# Editing a nanobody against holo-[acyl-carrier-protein] synthase

Holo-[acyl-carrier-protein] synthase activates acyl carrier protein by attaching a phosphopantetheine arm. The target here was the enzyme from Oscillospiraceae.

Target sequence: MLRCGCDIIEIERIKKSMEDPRFLQRVFTAGERDYFTQKNSAPQTVAGVFAAKEALVKLVGTGFRGLSFTDIEVVHTPQGKPYYRLAPRAAARLGDYEQLDLSISHDTGRAMAVAVCL

Starting nanobody: QVQLQESGGGLVQPGGSLRLSCAASGFTVSDYNMGWFRQAPGKEREFVAASDIIFGSANYADSVKGRFTISTDNAKNTVYLQMNSLNSGDTAVYYCAALKFGFVPLSEAEYYDYWGQGTQVTVSS

The predicted pose of the binder on its target:
């Protein structure tokens, strides 16, 4: 069955949250933080990854309640294509699927992500 | 060992103000969503206010919005609830609570990991 979720967030909200050095450690995996460093910690990059986590949560609905933000990891191919990598407990709550896809986009003020699961 | 200790409760006249404090030990308040709940006699515990550590914002129950303010003092590892324009409906035992951040509603008491013992607030005419 086709399922989807999306999220849009103001980049300035993320930029403000990044002023607290613990924000990145609370929400993002070490792999994601390494990726941000490679991208000079650009707020739009961080906002896109955050939106991607929220998009997947909306796709699943209440099934992800109680999980940590770090149970959802956004990974990028060498070409820059984003995809999800889920901790075992998050994968179990998502259930069976054939495909799980992710797209991230942003402009100067906002970032958005769409998760699609088949 | 985690402990939460509320203080600052008492008897207050309608229209008055009161500030509750919640001192935390065994964890750092800036790592948790901190919340206040209350329970009047014969009623279920209800949500009052919570801090959202991801965005640095606060959430309030409709019945207290505009009158109550949640805040933190990280140096003292303490969370506060400033209560203004108190009325008889605010009479209750007030509880401080801490919730690990994650994908949970801040208004749902069942997800909070740690709770204080409560402090009585009585608004009498």
């Amino acid at each position: 069955m086709l399922r989807c979720g999306c999220d849009i967030i103001e980049i300035e909200r993320i930029k403000k949250s990044m002023e607290d050095p613990r924000f990145l450690q609370r929400v993002f995996t070490a792999g994601e933080r390494d990726y941000f460093t490679q991208k000079n910690s650009a707020p739009q990059t961080v906002a896109g990854v955050f939106a991607a986590k929220e998009a997947l949560v909306k796709l699943v609905g209440t099934g992800f309640r109680g999980l940590s933000f770090t149970d959802i990891e956004v990974v990028h191919t060498p070409q820059g294509k984003p995809y999800y990598r889920l901790a075992p407990r998050a994968a179990a709550r998502l259930g069976d699927y054939e495909q799980l896809d992710l797209s991230i986009s942003h402009d100067t003020g906002r970032a958005m992500a769409v998760a699609v699961c088949l | 060992q985690v402990q939460l200790q509320e203080s600052g409760g008492g008897l207050v006249q309608p229209g008055g103000s009161l500030r509750l404090s919640c001192a935390a030990s065994g964890f750092t308040v800036s790592d948790y969503n901190m919340g206040w709940f209350r329970q009047a006699p014969g009623k279920e515990r209800e949500f009052v206010a919570a801090s959202d550590i991801i965005f640095g914002s606060a959430n309030y129950a409709d019945s207290v919005k505009g009158r109550f303010t949640i805040s933190t003092d990280n140096a003292k590892n303490t969370v506060y609830l400033q209560m203004n324009s108190l009325n008889s409906g605010d009479t209750a035992v007030y509880y401080c609570a801490a919730l690990k951040f994650g994908f949970v509603p801040l208004s749902e008491a069942e997800y909070y990991d740690y709770w204080g013992q409560g402090t009585q607030v009585t608004v009498s005419s």

The site on the target combined hydrophobic residues, including I9, F23, F50, V57 and F69, with the arginines R13, R22 and R26 and a loop running from R65 to S68. Numbering is sequential along each chain and follows no antibody scheme.

All structures and binding effects described here were predicted computationally rather than measured. Each candidate was made by editing the best design so far and was then compared with it.

## S30N

In the nanobody's CDR1, S30 hydrogen-bonded to target R22 and made a backbone hydrogen bond with target R26. With asparagine there, the candidate ranked about the same, so serine stayed. N30 kept only the R26 bond, suggesting that the link to R22 mattered little.

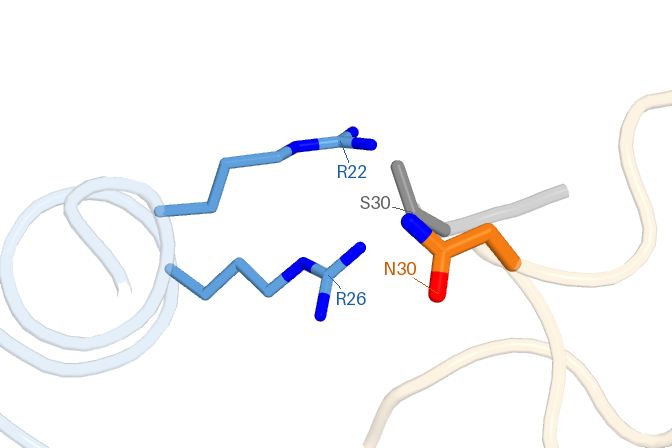
S30N beside target R22 and R26, with the old side chain gray, the new one orange and target residues blue. Dashes in these pictures mark polar contacts in a single prediction; the discussion ignores those that don't recur across predictions.

## F101P

Proline replaced CDR3's F101, which lay against target R26 and F69. Predicted affinity was higher, and the edit was kept. P101 touched only F69, while binder V104 gained contact with target R65. Proline restricts the backbone and may have favored a useful loop shape.

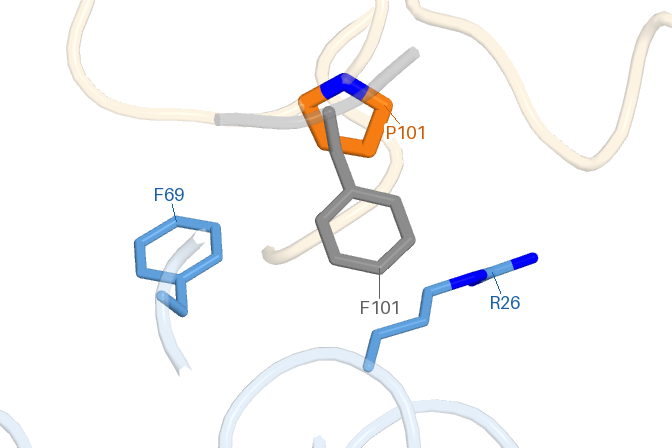
F101P with target R26 and F69.

## I53L

I53 in CDR2 rested on target R26. Changing it to leucine was computed to be unfavorable. L53 still touched R26, so the contacts did not explain the drop.

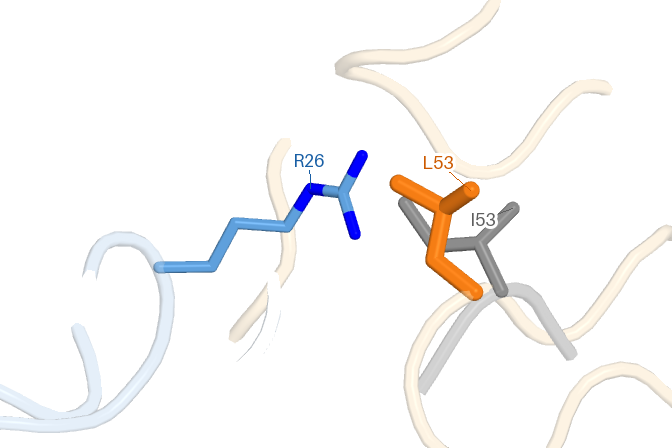
I53L next to target R26.

## F103T

CDR3's F103, nestled among target V57, L67, S68, F69 and I72, became threonine. The candidate ranked far lower and could not be placed reliably on the target. Threonine was probably too small and polar for this largely hydrophobic pocket.

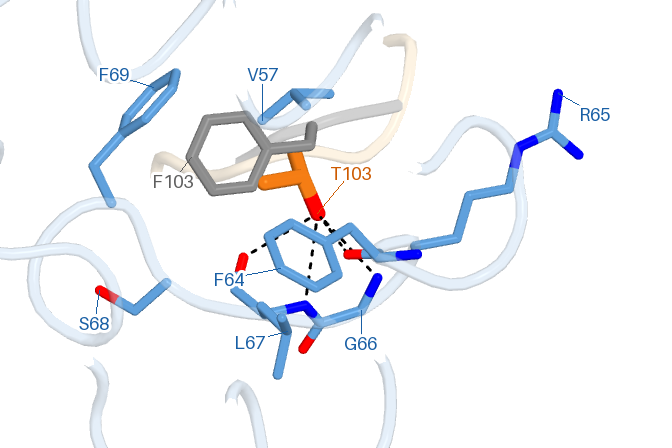
F103T with target V57 and the stretch from F64 to F69.

## F103L

The same phenylalanine, in the same pocket, was changed to leucine. This edit was expected to enhance affinity and was carried forward. L103 retained the ring's neighbors, added target F64 and made a backbone-to-backbone hydrogen bond with target L67. Binder E108 also gained contact with target R65. Leucine may have fitted more easily while still supplying a nonpolar surface.

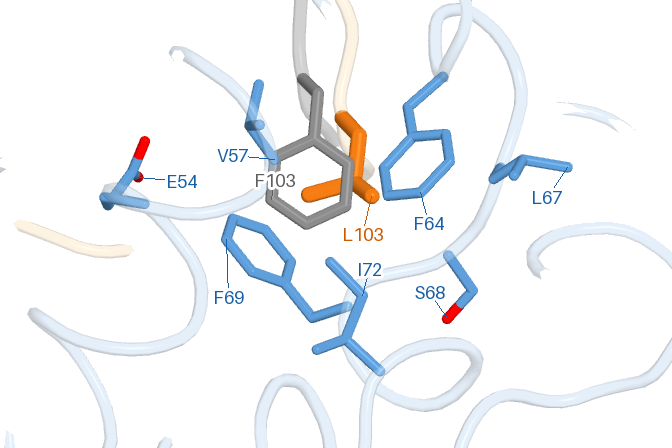
F103L among target V57, F64, L67, F69 and I72.

## Y111H

Histidine replaced CDR3's Y111, which leaned on target R65 and G66. The result was inferior by the score. H111 made no consistent target contact, binder L103 lost target F64, and binder E108 no longer lay against target R65. In this version of CDR3, tyrosine may have helped position its neighbors.

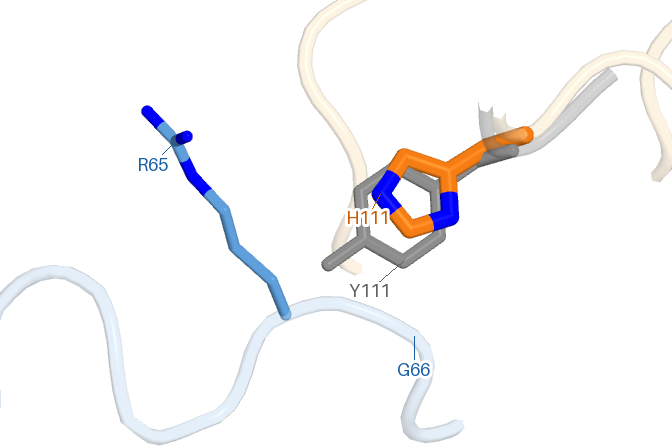
Y111H near target R65 and G66.

## G102S

G102 in CDR3 only grazed target L67 and F69. With serine in its place, predicted affinity was far lower, and no dependable binding arrangement emerged. The loop may have needed a backbone shape that glycine adopts easily, or lacked room for a side chain.

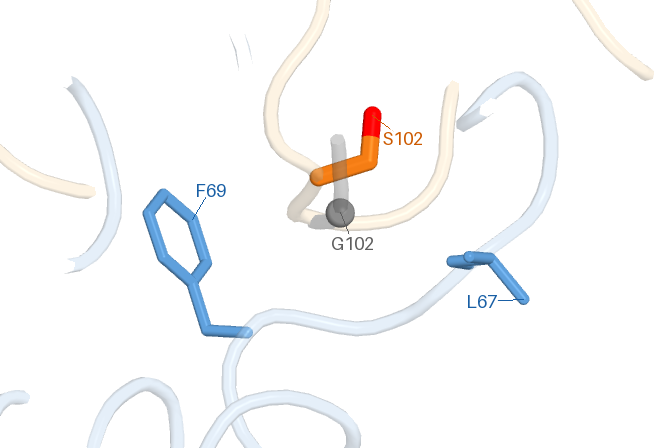
G102S beside target L67 and F69.

## I54N

CDR2's I54 sat against target F23, R26 and V27 and made a backbone hydrogen bond with target S17. Asparagine here was computed to be highly unfavorable, leaving the complex uncertain. Burying a polar amide among mostly nonpolar groups was probably costly.

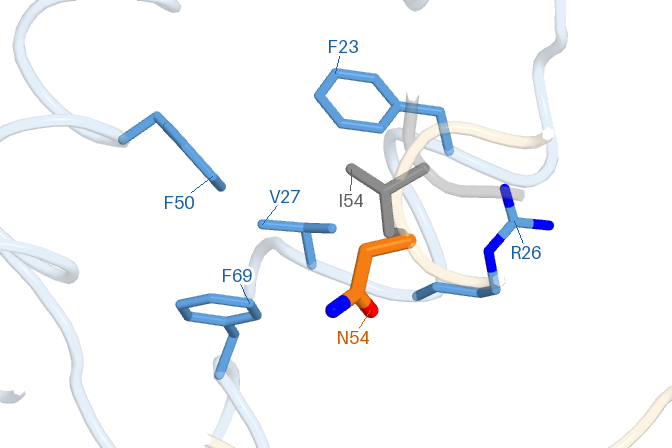
I54N among target F23, R26, V27, F50 and F69.

## F55I

Isoleucine replaced the neighboring F55, whose ring met target I9, R13 and F50. This candidate ranked far lower, with no convincing fit to the site. Being hydrophobic was apparently insufficient, and the ring's reach or flat face may have mattered.

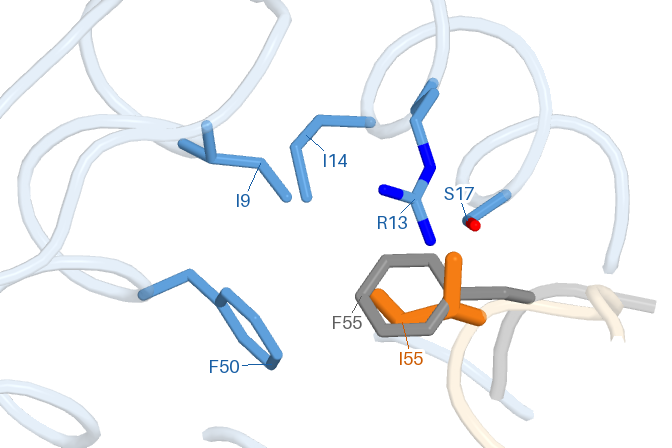
F55I with target I9, R13, I14, S17 and F50.

## S30D/S57T/Y111H

Before these edits, binder S30 hydrogen-bonded with target R22 and R26, binder S57 had no consistent target partner, and binder Y111 touched target R65 and G66. The combination was expected to reduce affinity.

D30 formed a salt bridge with R22 and kept the backbone bond to R26, while T57 stayed unengaged. H111 touched R65, but binder P105 and E108 stopped resting on that arginine. Those losses may have outweighed the new charge pairing, though no single edit could be blamed.

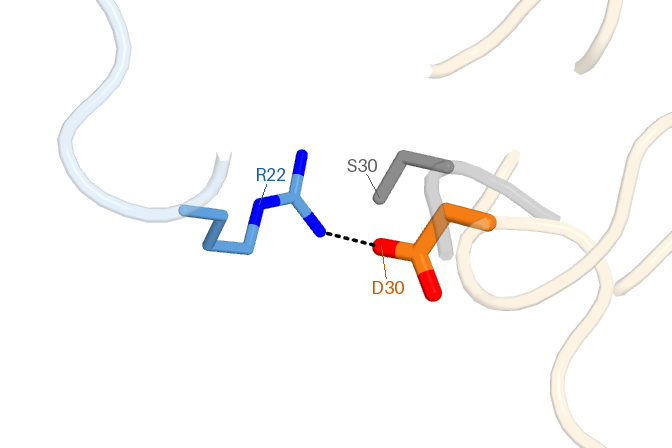
S30D next to target R22.

## L103Q

Glutamine replaced binder L103 in the pocket lined by target V57, F64, L67, F69 and I72. Predicted affinity was much lower, and the nanobody's placement became unreliable. Glutamine is close to leucine in size, so polarity was the likely problem, consistent with the threonine result.

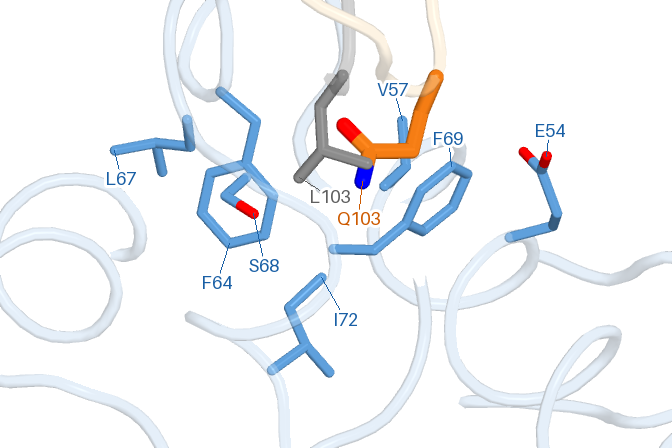
L103Q among target V57, F64, L67, F69 and I72.

## S30P/D31Q/V104H

Binder S30 hydrogen-bonded with target R22 and R26, binder D31 formed salt bridges with both, and binder V104 brushed target G66. Editing them together gave a candidate that was far inferior by the score and had no trustworthy bound structure. The lost charge, a constrained CDR1 backbone or histidine's bulk could each have contributed.

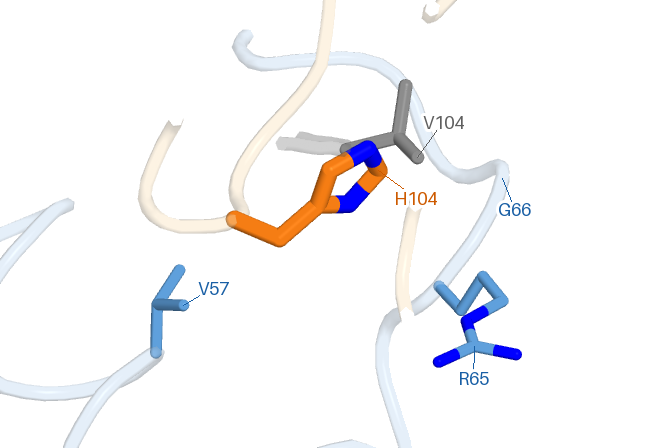
V104H near target V57, R65 and G66.

## Y111M

Binder Y111, still lying on target R65 and G66, became methionine. The candidate ranked lower. M111 only skimmed G66, suggesting that a flexible chain covered this target loop less well than a ring could.

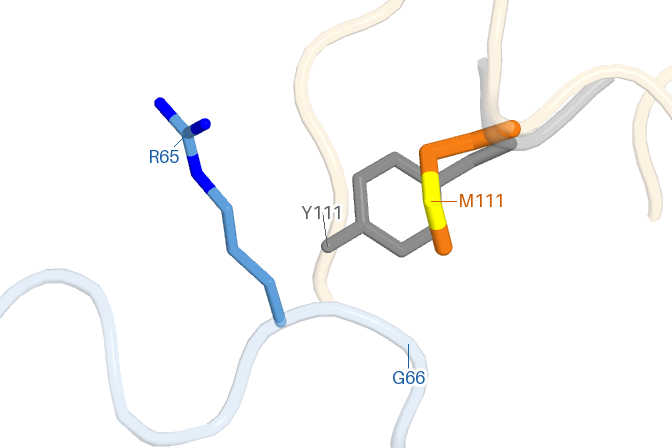
Y111M beside target R65 and G66.

## D31Y/F55W/L103P

These edits spanned the binder's CDRs: D31 paired with target R22 and R26, F55 touched target I9, R13 and F50, and L103 filled the hydrophobic pocket. Together they were computed to be strongly unfavorable, and no clear binding mode remained. Tyrosine removed a charge, tryptophan added bulk and proline removed a backbone hydrogen-bond donor, any of which might have been responsible.

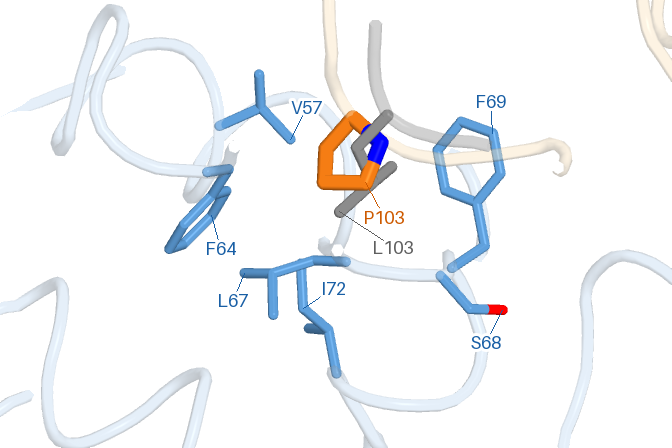
L103P among target V57, F64, L67, S68, F69 and I72.

## I53N/F55V/E108A

Binder I53 contacted target R26, binder F55 met target I9, R13 and F50, and binder E108 formed a salt bridge with target R65. Replacing them was expected to reduce affinity sharply, and the new contacts could not be assigned with confidence. Given F55I, losing the ring was a plausible cause, but this candidate did not isolate it.

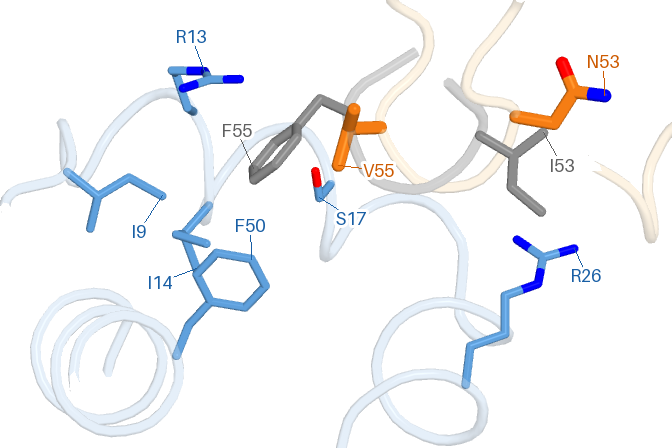
F55V and I53N laid onto the earlier design's pose, with target I9, R13, R26 and F50.

## V104G/E108D/Y111H

Within CDR3, V104 lightly touched target G66, E108 paired with target R65, and Y111 rested on both. The edited candidate was superior by the score and became the best design so far.

G104 and D108 only grazed R65, but H111 lay against R65 and G66 and hydrogen-bonded to the R65 backbone. Binder L103 gained a backbone-to-backbone hydrogen bond with G66. Y111H alone had ranked lower, so the smaller neighbors may have let the loop settle in a way that suited histidine. The gain belonged to the combination.

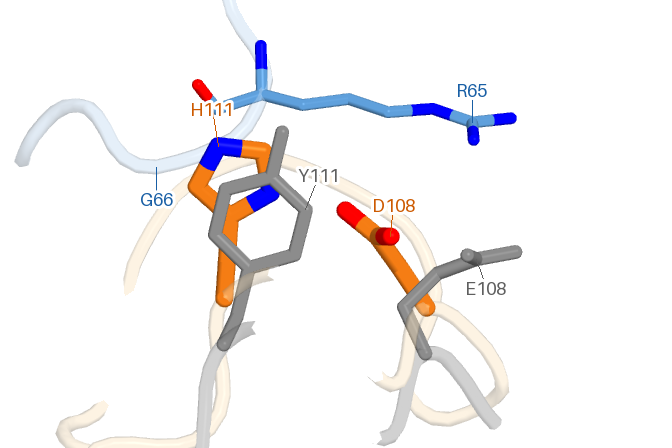
Y111H and E108D with target R65 and G66.

## D31E

Glutamate lengthened binder D31, the salt-bridge partner of target R22 and R26. Predicted affinity was lower, so aspartate stayed. E31 kept both bridges, and binder D108 gained one with target R65, leaving the decline unexplained by contacts. The longer side chain may have been costlier to hold in place.

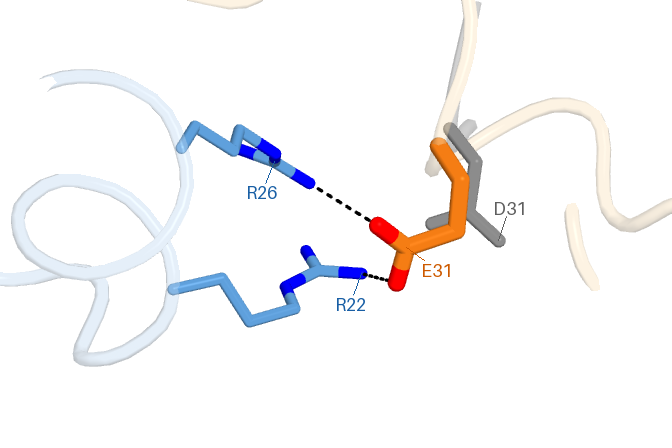
D31E beside target R22 and R26.

## F101P/F103L/V104G/E108D/Y111H

The best design overall carried these edits. It ranked far higher than the starting nanobody, and its interface was predicted with confidence.

Final sequence: QVQLQESGGGLVQPGGSLRLSCAASGFTVSDYNMGWFRQAPGKEREFVAASDIIFGSANYADSVKGRFTISTDNAKNTVYLQMNSLNSGDTAVYYCAALKPGLGPLSDAEHYDYWGQGTQVTVSS

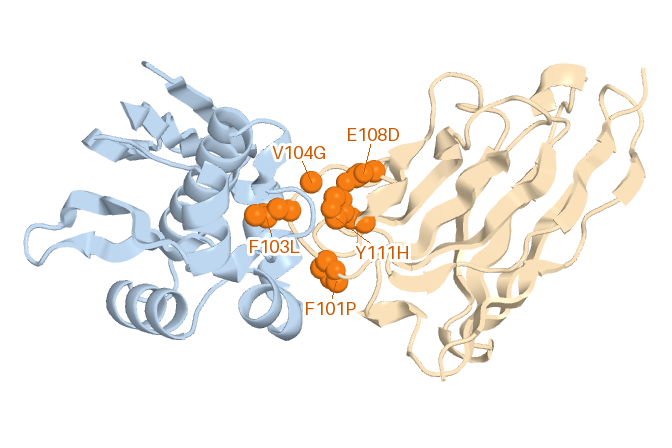
The final complex, with the target pale blue, the binder pale orange and side chains that differ from the start as orange spheres.

## What this target wants from a binder

The predictions favored hydrophobic anchors on the binder: I54 against target F23 and V27, the F55 ring against target I9, R13 and F50, and L103 in the pocket around target V57, F64 and F69. Beside the target's R22 and R26, they preferred aspartate to glutamate at binder position 31, and against R26, isoleucine to leucine at 53.

In CDR3, they favored P101 and G102 ahead of the leucine, P105 against target R65, and hydrogen bonds to the target backbone from R65 to L67. H111 was favored only alongside G104 and D108.

The predictions argued against polar side chains at binder positions 54 and 103, a smaller aliphatic residue at 55, serine at 102 and methionine at 111. Extra salt bridges were no guarantee of higher predicted affinity, since candidates that gained them at binder positions 30 and 108 could still rank lower.